Scientist: The target is a Streptomyces type II toxin-antitoxin system RelE/ParE family toxin.

Target sequence: MRYTLIWANDTARKLRELRQRDGNAVKPFHDAINGLVRDPRPSAAVRMGGTTSYRLHIGKYRALYEISDSKVSVTVLMIGNTPVR

Starting minibinder: MKRYTVRVKDLDREDFEDLFQLFLRRLGVRSPRIARAAYEFLYDRIFKGGLEEFDFNEGVEEFRRRQ

The two are predicted to dock like this:
């Protein structure tokens, strides 16, 4: 079964900006997000406690997303990276 | 965004930080001063409010009204 991937809260634009700036590191992250279409609950995803959201963390990038099994959709809510300090 | 309920007792510190980043994205905040106010607001509602559950979307709207 394939899920529909929905990009909320301007996340598609954010990902494009990251690809332009750091494309080699962002590509596996982008591929993992696209892979949610076939597997919305991969082993790399962790349930964000206290919520219905999942966190997918690849390299220095992470995404928060929601699954709707009834609508067969995955919605990407937020894309971010951990600041280097 | 549909109803987004946060169960306070199950939220750890990393989860809170990600929730805060989502909160900022929903608000469209660009000012460090407003971001600090948003952090304090969210922290108080989640950790000091005494509630079992926090309605995220209602929190966003309430914070907007105060600005």
């Amino acid at each position: 079964m394939r899920y529909t991937l929905i990009w909320a809260n301007d996340t598609a634009r954010k990902l494009r900006e990251l690809r332009q700036r750091d494309g080699n590191a962002v590509k596996p992250f982008h591929d993992a997000i696209n892979g949610l279409v076939r597997d919305p609950r991969p082993s790399a995803a962790v349930r964000m406690g206290g919520t219905t959201s999942y966190r997918l963390h690849i390299g220095k990038y992470r995404a928060l997303y929601e699954i709707s099994d009834s609508k067969v959709s995955v919605t990407v809510l937020m894309i971010g990276n951990t600041p280097v300090r | 965004m549909k109803r987004y309920t946060v169960r306070v007792k199950d939220l750890d510190r990393e989860d809170f930080e990600d929730l805060f980043q989502l909160f900022l994205r929903r608000l469209g905040v660009r000012s460090p001063r407003i971001a600090r106010a948003a952090y304090e607001f969210l922290y108080d509602r989640i950790f000091k409010g005494g509630l079992e559950e926090f309605d995220f979307n209602e929190g966003v709207e309430e914070f907007r009204r105060r600005q």

Colleague: All structures and binding effects here are computed predictions, not laboratory measurements.

Scientist: The first step is p.Glu14Asp/p.Arg26Ser/p.Glu53Ala. In the binder's first helix, Glu14 forms a salt bridge with target Arg55 and Arg26 grazes target Asn9. Glu53, in its second strand, has no stable contact. What happens?

Colleague: The variant ranks worse, so the start remains the reference, the design to beat. No reliable binding pose emerges. The shorter aspartate may reach Arg55 less easily, but the three effects cannot be separated.

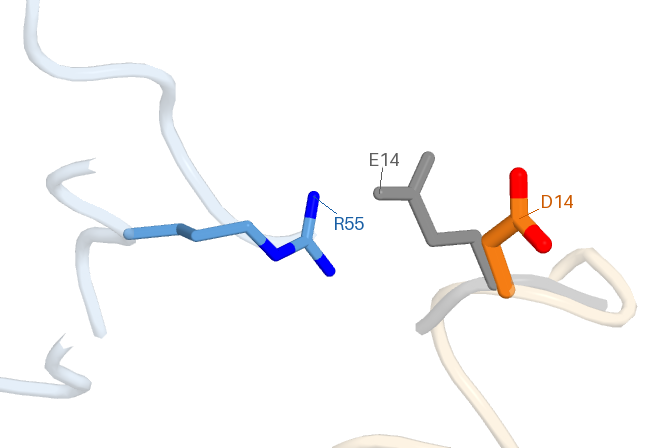
The p.Glu14Asp site near target Arg55 is overlaid on the earlier pose, with the old side chain gray, the new one orange and the target blue. Throughout, dashed lines are the polar contacts of just the one model drawn; some don't hold up in repeat predictions, and the text doesn't count them.

Scientist: What about p.Asp10Glu? This binder loop residue just brushes target Gly49 and Gly50.

Colleague: It ranks better and becomes the reference. Glu10 rests against target Gly49, perhaps helped by its extra methylene. Binder Leu11 also settles there, and binder Arg7 moves its backbone hydrogen bond from Gly50 to Gly49.

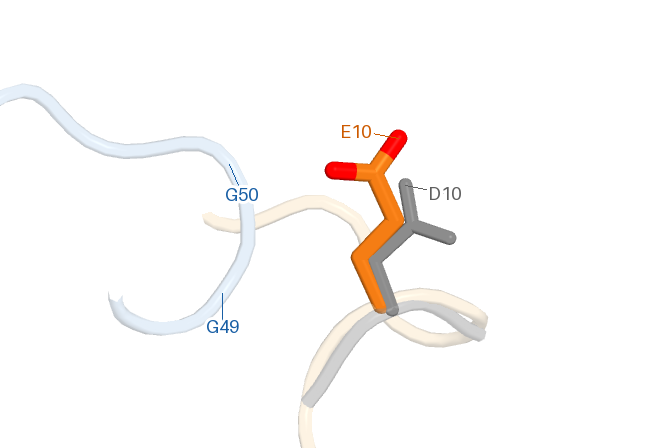
Target Gly49 and Gly50 appear beside p.Asp10Glu, with the old binder laid onto the new pose.

Scientist: Next is p.Leu11Gly/p.Asp18Leu. Binder Leu11 lies against target Gly49, while Asp18, in the first helix, pairs with target Arg55 and Arg62 and touches Leu64.

Colleague: That ranks far worse and is dropped. Its placement is uncertain. Leucine cannot balance the arginines' charge, and glycine may loosen the loop, so either could contribute.

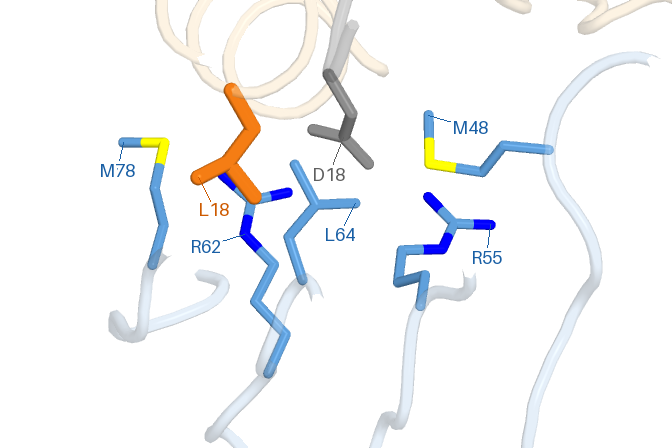
The p.Asp18Leu site is shown with target Met48, Arg55, Arg62, Leu64 and Met78.

Scientist: And p.Asp18Glu/p.Gln21Leu/p.Arg25Tyr? Binder Asp18 bridges those arginines. Further along the helix, Gln21 and Arg25 lean on target Met78, and Arg25 also pairs with target Asp10.

Colleague: This is expected to reduce affinity, so the reference stays. Without a dependable pose, I can only suggest altered reach at position 18 or the lost charge at 25.

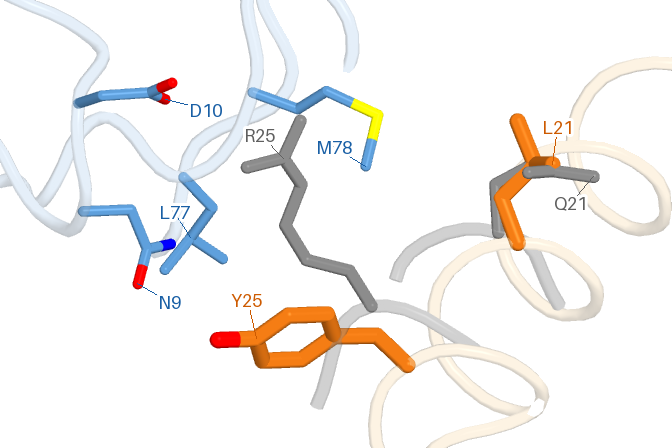
Overlaid on the earlier pose, p.Gln21Leu/p.Arg25Tyr appears with target Asn9, Asp10, Leu77 and Met78.

Scientist: How does p.Asp12Ser/p.Val60Tyr fare? Neither Asp12, in a binder loop, nor Val60, in its third helix, touches the target consistently.

Colleague: It ranks far better, and both substitutions carry forward. Ser12 skims target Arg55, while Tyr60 makes no lasting contact. Binder Arg3 gains a salt bridge to target Glu66, and binder Tyr4 and Val6 leave target Thr51. These contacts do not readily explain so large a gain or show which substitution matters.

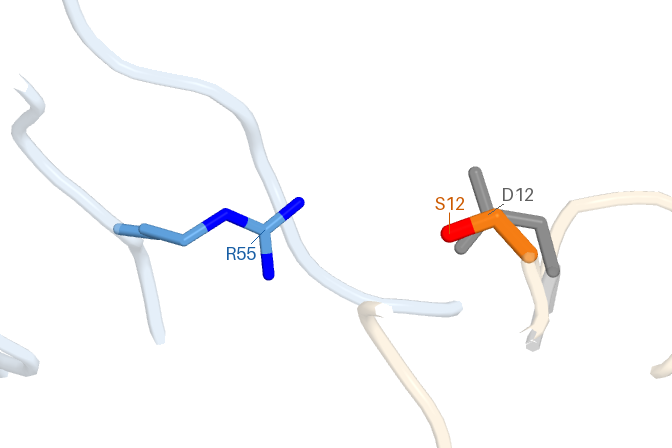
Target Arg55 is drawn beside p.Asp12Ser.

Scientist: Consider p.Asp15Val/p.Asp18Trp/p.Gln21Tyr, all in the first helix. Both aspartates contact target Met48 and pair with Arg55, Asp18 also reaches Arg62 and Leu64, and Gln21 touches target Met78.

Colleague: A large reduction in affinity is expected, and the reference holds. The variant cannot be placed with confidence. Losing two negative charges beside the arginines is a plausible cause, and the bulky rings may add crowding.

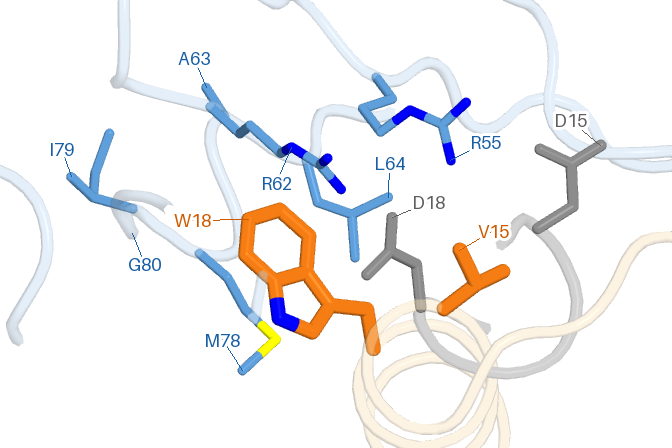
The view of p.Asp15Val/p.Asp18Trp includes target Arg55, Arg62, Leu64 and Met78.

Scientist: What of p.Arg7Leu/p.Glu17Tyr/p.Asp18Ala? Arg7, in the binder's first strand, bonds backbone to backbone with target Gly49. Binder Glu17 has no regular partner, and Asp18 holds both target arginines.

Colleague: This step ranks far worse and is set aside. Leu7 keeps the backbone bond, which needs no particular side-chain group, and Tyr17 meets target Thr82 and Val84. Ala18 retains only target Leu64. The pose shifts, and binder Glu14 loses target Arg55. The added packing probably cannot repay the lost charge pairing.

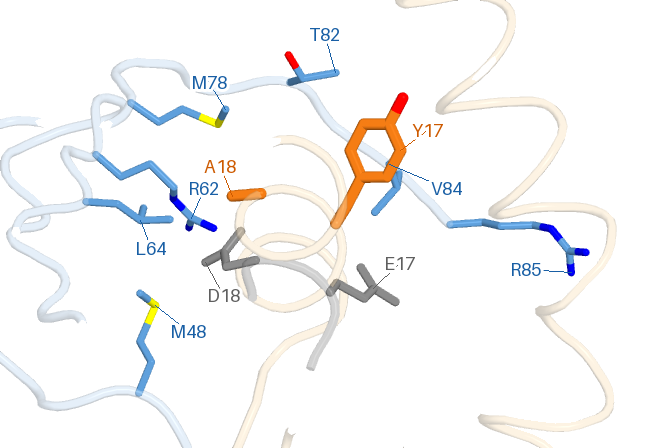
Target Met48, Arg62, Leu64, Thr82 and Val84 accompany p.Glu17Tyr/p.Asp18Ala.

Scientist: Then p.Thr5Ile, where the binder's first strand lightly touches target Gly49 and Thr51?

Colleague: The ranking is essentially unchanged, and the reference keeps threonine. Ile5 only grazes target Thr51, suggesting that neither branched side chain contributes much there.

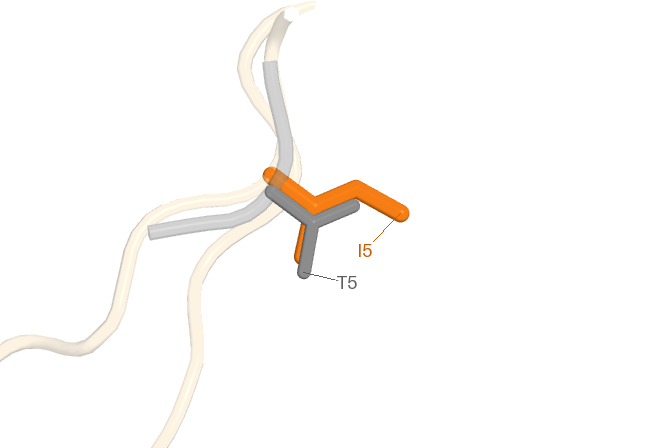
The p.Thr5Ile site has no target residue close enough to be drawn.

Scientist: Next comes p.Arg3Asn/p.Asp15Leu/p.Gln21Tyr. Binder loop residue Arg3 pairs with target Glu66, Asp15 with target Arg55, and Gln21 rests on target Met78.

Colleague: It ranks far worse, leaving the reference in place. No trustworthy pose is available. Two salt bridges become impossible with these neutral side chains, which may explain the result, though no substitution is isolated.

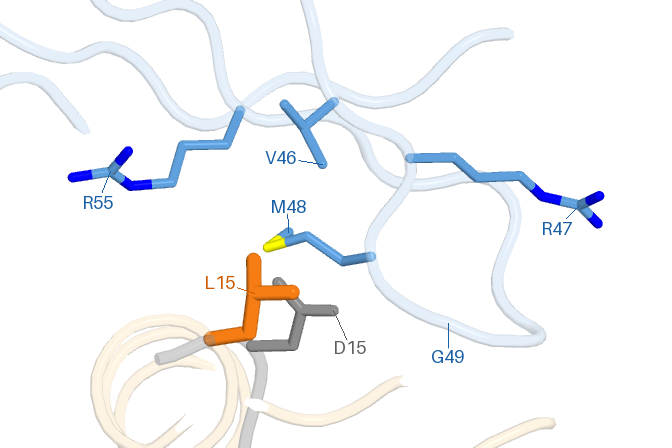
The p.Asp15Leu site is drawn with target Val46, Arg47, Met48, Gly49 and Arg55.

Scientist: How about p.Tyr4Leu/p.Val29Ile/p.Leu51Lys? All three sit in binder loops, without persistent target contacts in the reference.

Colleague: This is expected to enhance affinity and becomes the reference. Leu4 brushes target Thr51, and the other two still lack steady contacts. Binder Lys2 replaces Arg3 as the partner of target Glu66, and binder Asp15 gains a hydrogen bond to the target's Gly49 backbone. The benefit may be indirect, and no single substitution can take credit.

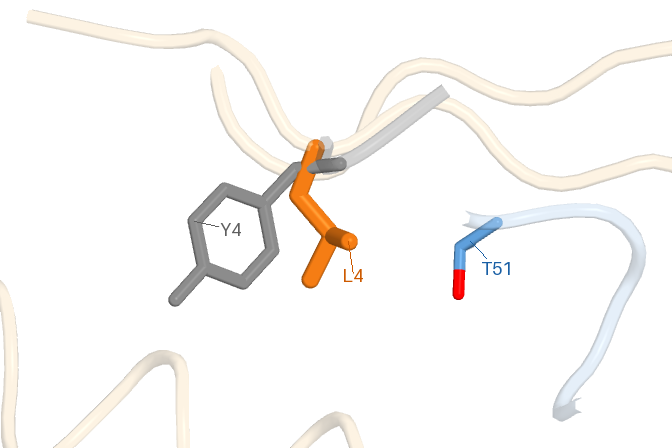
Target Thr51 is shown beside p.Tyr4Leu.

Scientist: And p.Leu19Met? Leu19, in the binder's first helix, sits against target Met48.

Colleague: It ranks worse, so leucine stays. Met19 touches target Met48 and Thr51, while binder Glu10 gains a hydrogen bond to target Gly49 and Asp15 loses its own. Perhaps flexible methionine fits less snugly than leucine despite reaching further.

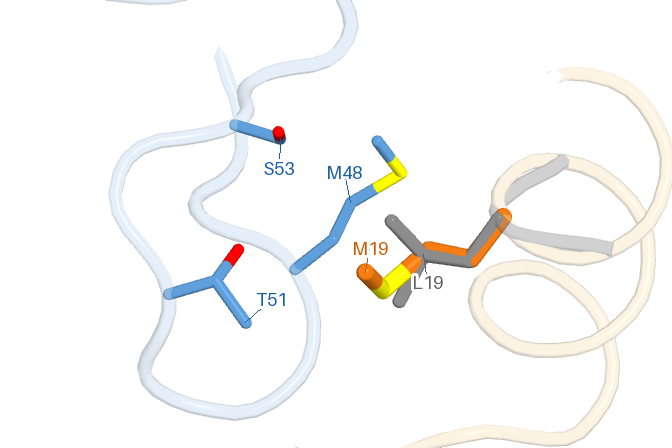
The p.Leu19Met site appears with target Met48, Thr51 and Ser53.

Scientist: What does p.Asp18Leu do alone? The aspartate lies against target Met48 and Leu64 while bridging Arg55 and Arg62.

Colleague: Predicted affinity falls sharply, and the reference is retained. Leu18 presses against target Met48 and Arg55, but both of that position's salt bridges vanish. Since leucine is broadly similar in shape, the missing charge is the likely cause.

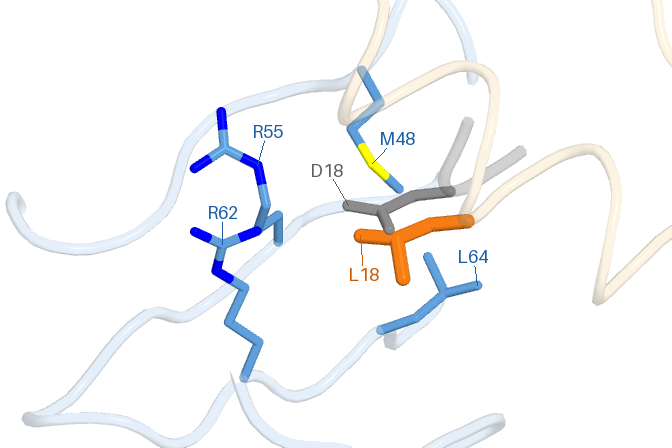
Target Met48, Arg55, Arg62 and Leu64 are drawn around p.Asp18Leu.

Scientist: Now p.Leu11Glu/p.Glu14Ile. Binder Leu11 contacts target Gly49, and Glu14 pairs with both target Arg55 and Arg62 in this reference.

Colleague: The pair ranks far worse and is not kept. Its binding geometry is unresolved. Isoleucine removes an acid facing the arginines, while glutamate puts charge at a nonpolar contact, and either might be costly.

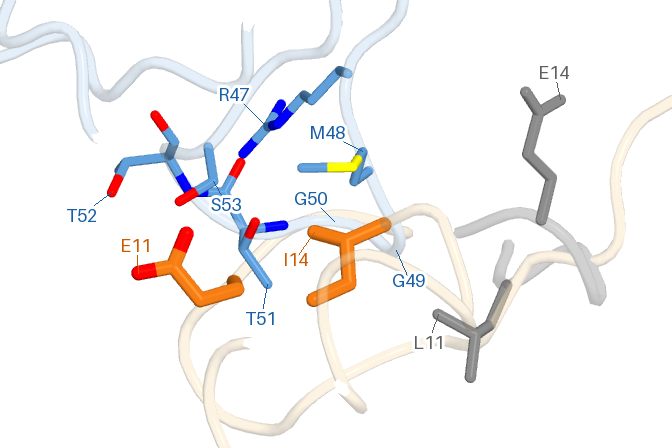
Overlaid on the earlier pose, p.Leu11Glu/p.Glu14Ile is shown with target Arg47 through Ser53.

Scientist: What about p.Leu11Gln/p.Asp15Asn? Both binder residues contact target Gly49, and Asp15 also touches target Met48 and pairs with Arg55.

Colleague: That is expected to reduce affinity greatly, so the reference stands. Gln11 hydrogen-bonds to the Gly49 backbone. Asn15 keeps Met48 but offers Arg55 only a hydrogen bond, and binder Glu14 loses its bridge to target Arg62. Binder Glu10 gains one to target Arg47. A neutral amide may be a poor stand-in for aspartate, although losing leucine could matter too.

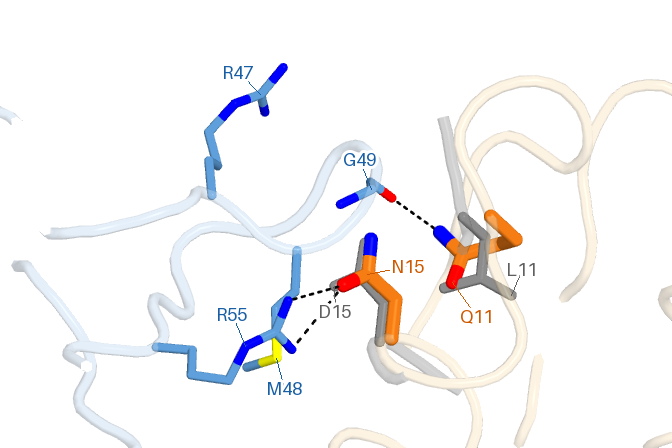
Target Arg47, Met48, Gly49 and Arg55 appear with p.Leu11Gln/p.Asp15Asn.

Scientist: Then p.Arg25Phe/p.Ile29Val/p.Asp55Ser? Binder Arg25 leans on target Met78, while Ile29 in a loop and Asp55 in the second strand have no consistent contacts.

Colleague: It ranks about the same, and the reference is unchanged. Phe25 rests on target Asn9 instead, and the other two remain unengaged. One peripheral contact may simply replace another.

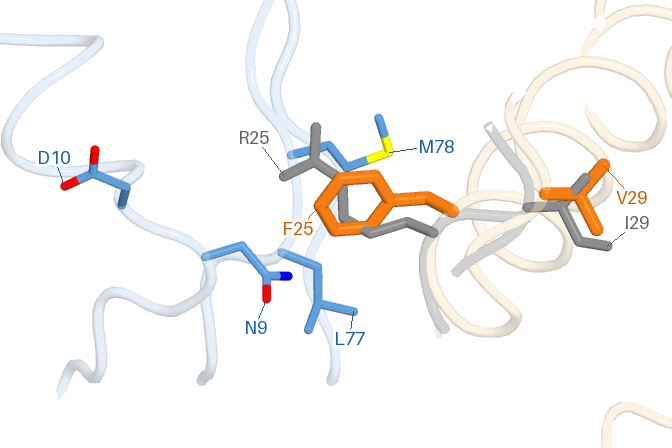
The view of p.Arg25Phe/p.Ile29Val includes target Asn9, Asp10, Leu77 and Met78.

Scientist: And p.Asp18Glu alone, at the aspartate that touches target Met48 and Leu64 and bridges Arg55 and Arg62?

Colleague: It ranks far worse, so aspartate stays. There is no convincing pose to inspect. With charge preserved, the likely problem is length: an extra methylene may misplace the carboxylate or crowd its neighbours.

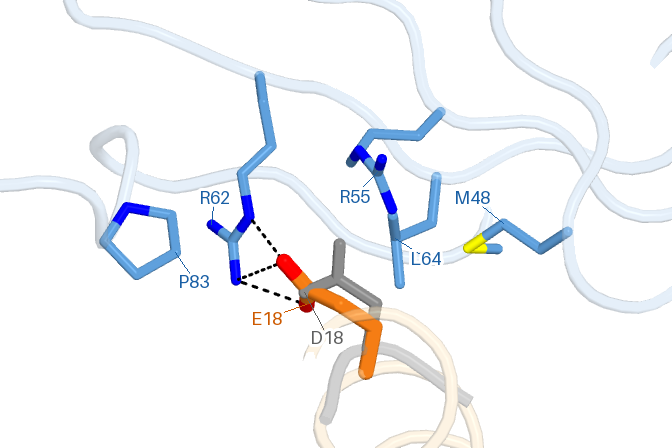
The p.Asp18Glu site is shown with target Met48, Arg55, Arg62, Leu64 and Pro83.

Scientist: Which design ranks best overall?

Colleague: The one carrying p.Tyr4Leu/p.Asp10Glu/p.Asp12Ser/p.Val29Ile/p.Leu51Lys/p.Val60Tyr. It ranks far better than the start and has a confidently predicted interface.

Its sequence: MKRLTVRVKELSREDFEDLFQLFLRRLGIRSPRIARAAYEFLYDRIFKGGKEEFDFNEGYEEFRRRQ

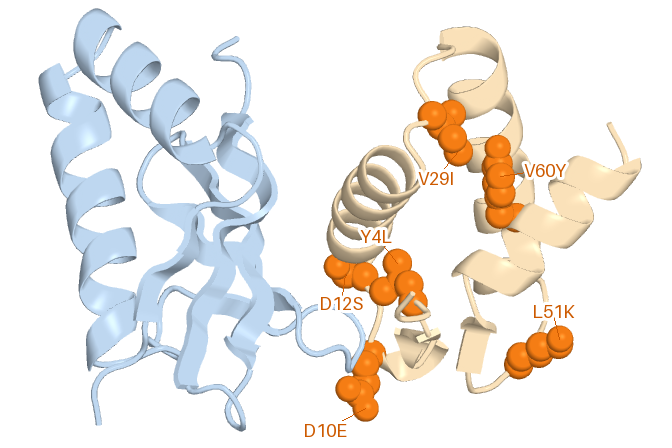
The whole final complex shows the target in pale blue, the binder in pale orange and side chains differing from the start as orange spheres.

Scientist: What does this target want from a binder?

Colleague: The predictions favor an acidic helix face, with binder Glu14, Asp15 and Asp18 facing Arg55 and Arg62 on the target's strands. The case is clearest for Asp18, where both charge and length appear to matter. The evidence for Glu14 and Asp15 comes from combined substitutions.

Beside those acids, they favor nonpolar packing: leucine over methionine at binder position 19 against target Met48, and binder Leu22 against target Leu64, Leu77 and Met78. Binder Gln21 and Arg25 also cover Met78. The target loop at Gly49 is met by the binder's Arg7 backbone, Leu11 and Glu10, which is preferred to aspartate, while binder Lys2 supplies a positive partner for target Glu66.

Binder positions 5 and 25 look more tolerant, and changes outside the main contacts can improve the ranking. What the predictions disfavor is trading the central acids for neutral or hydrophobic side chains, or lengthening Asp18 even with its charge intact.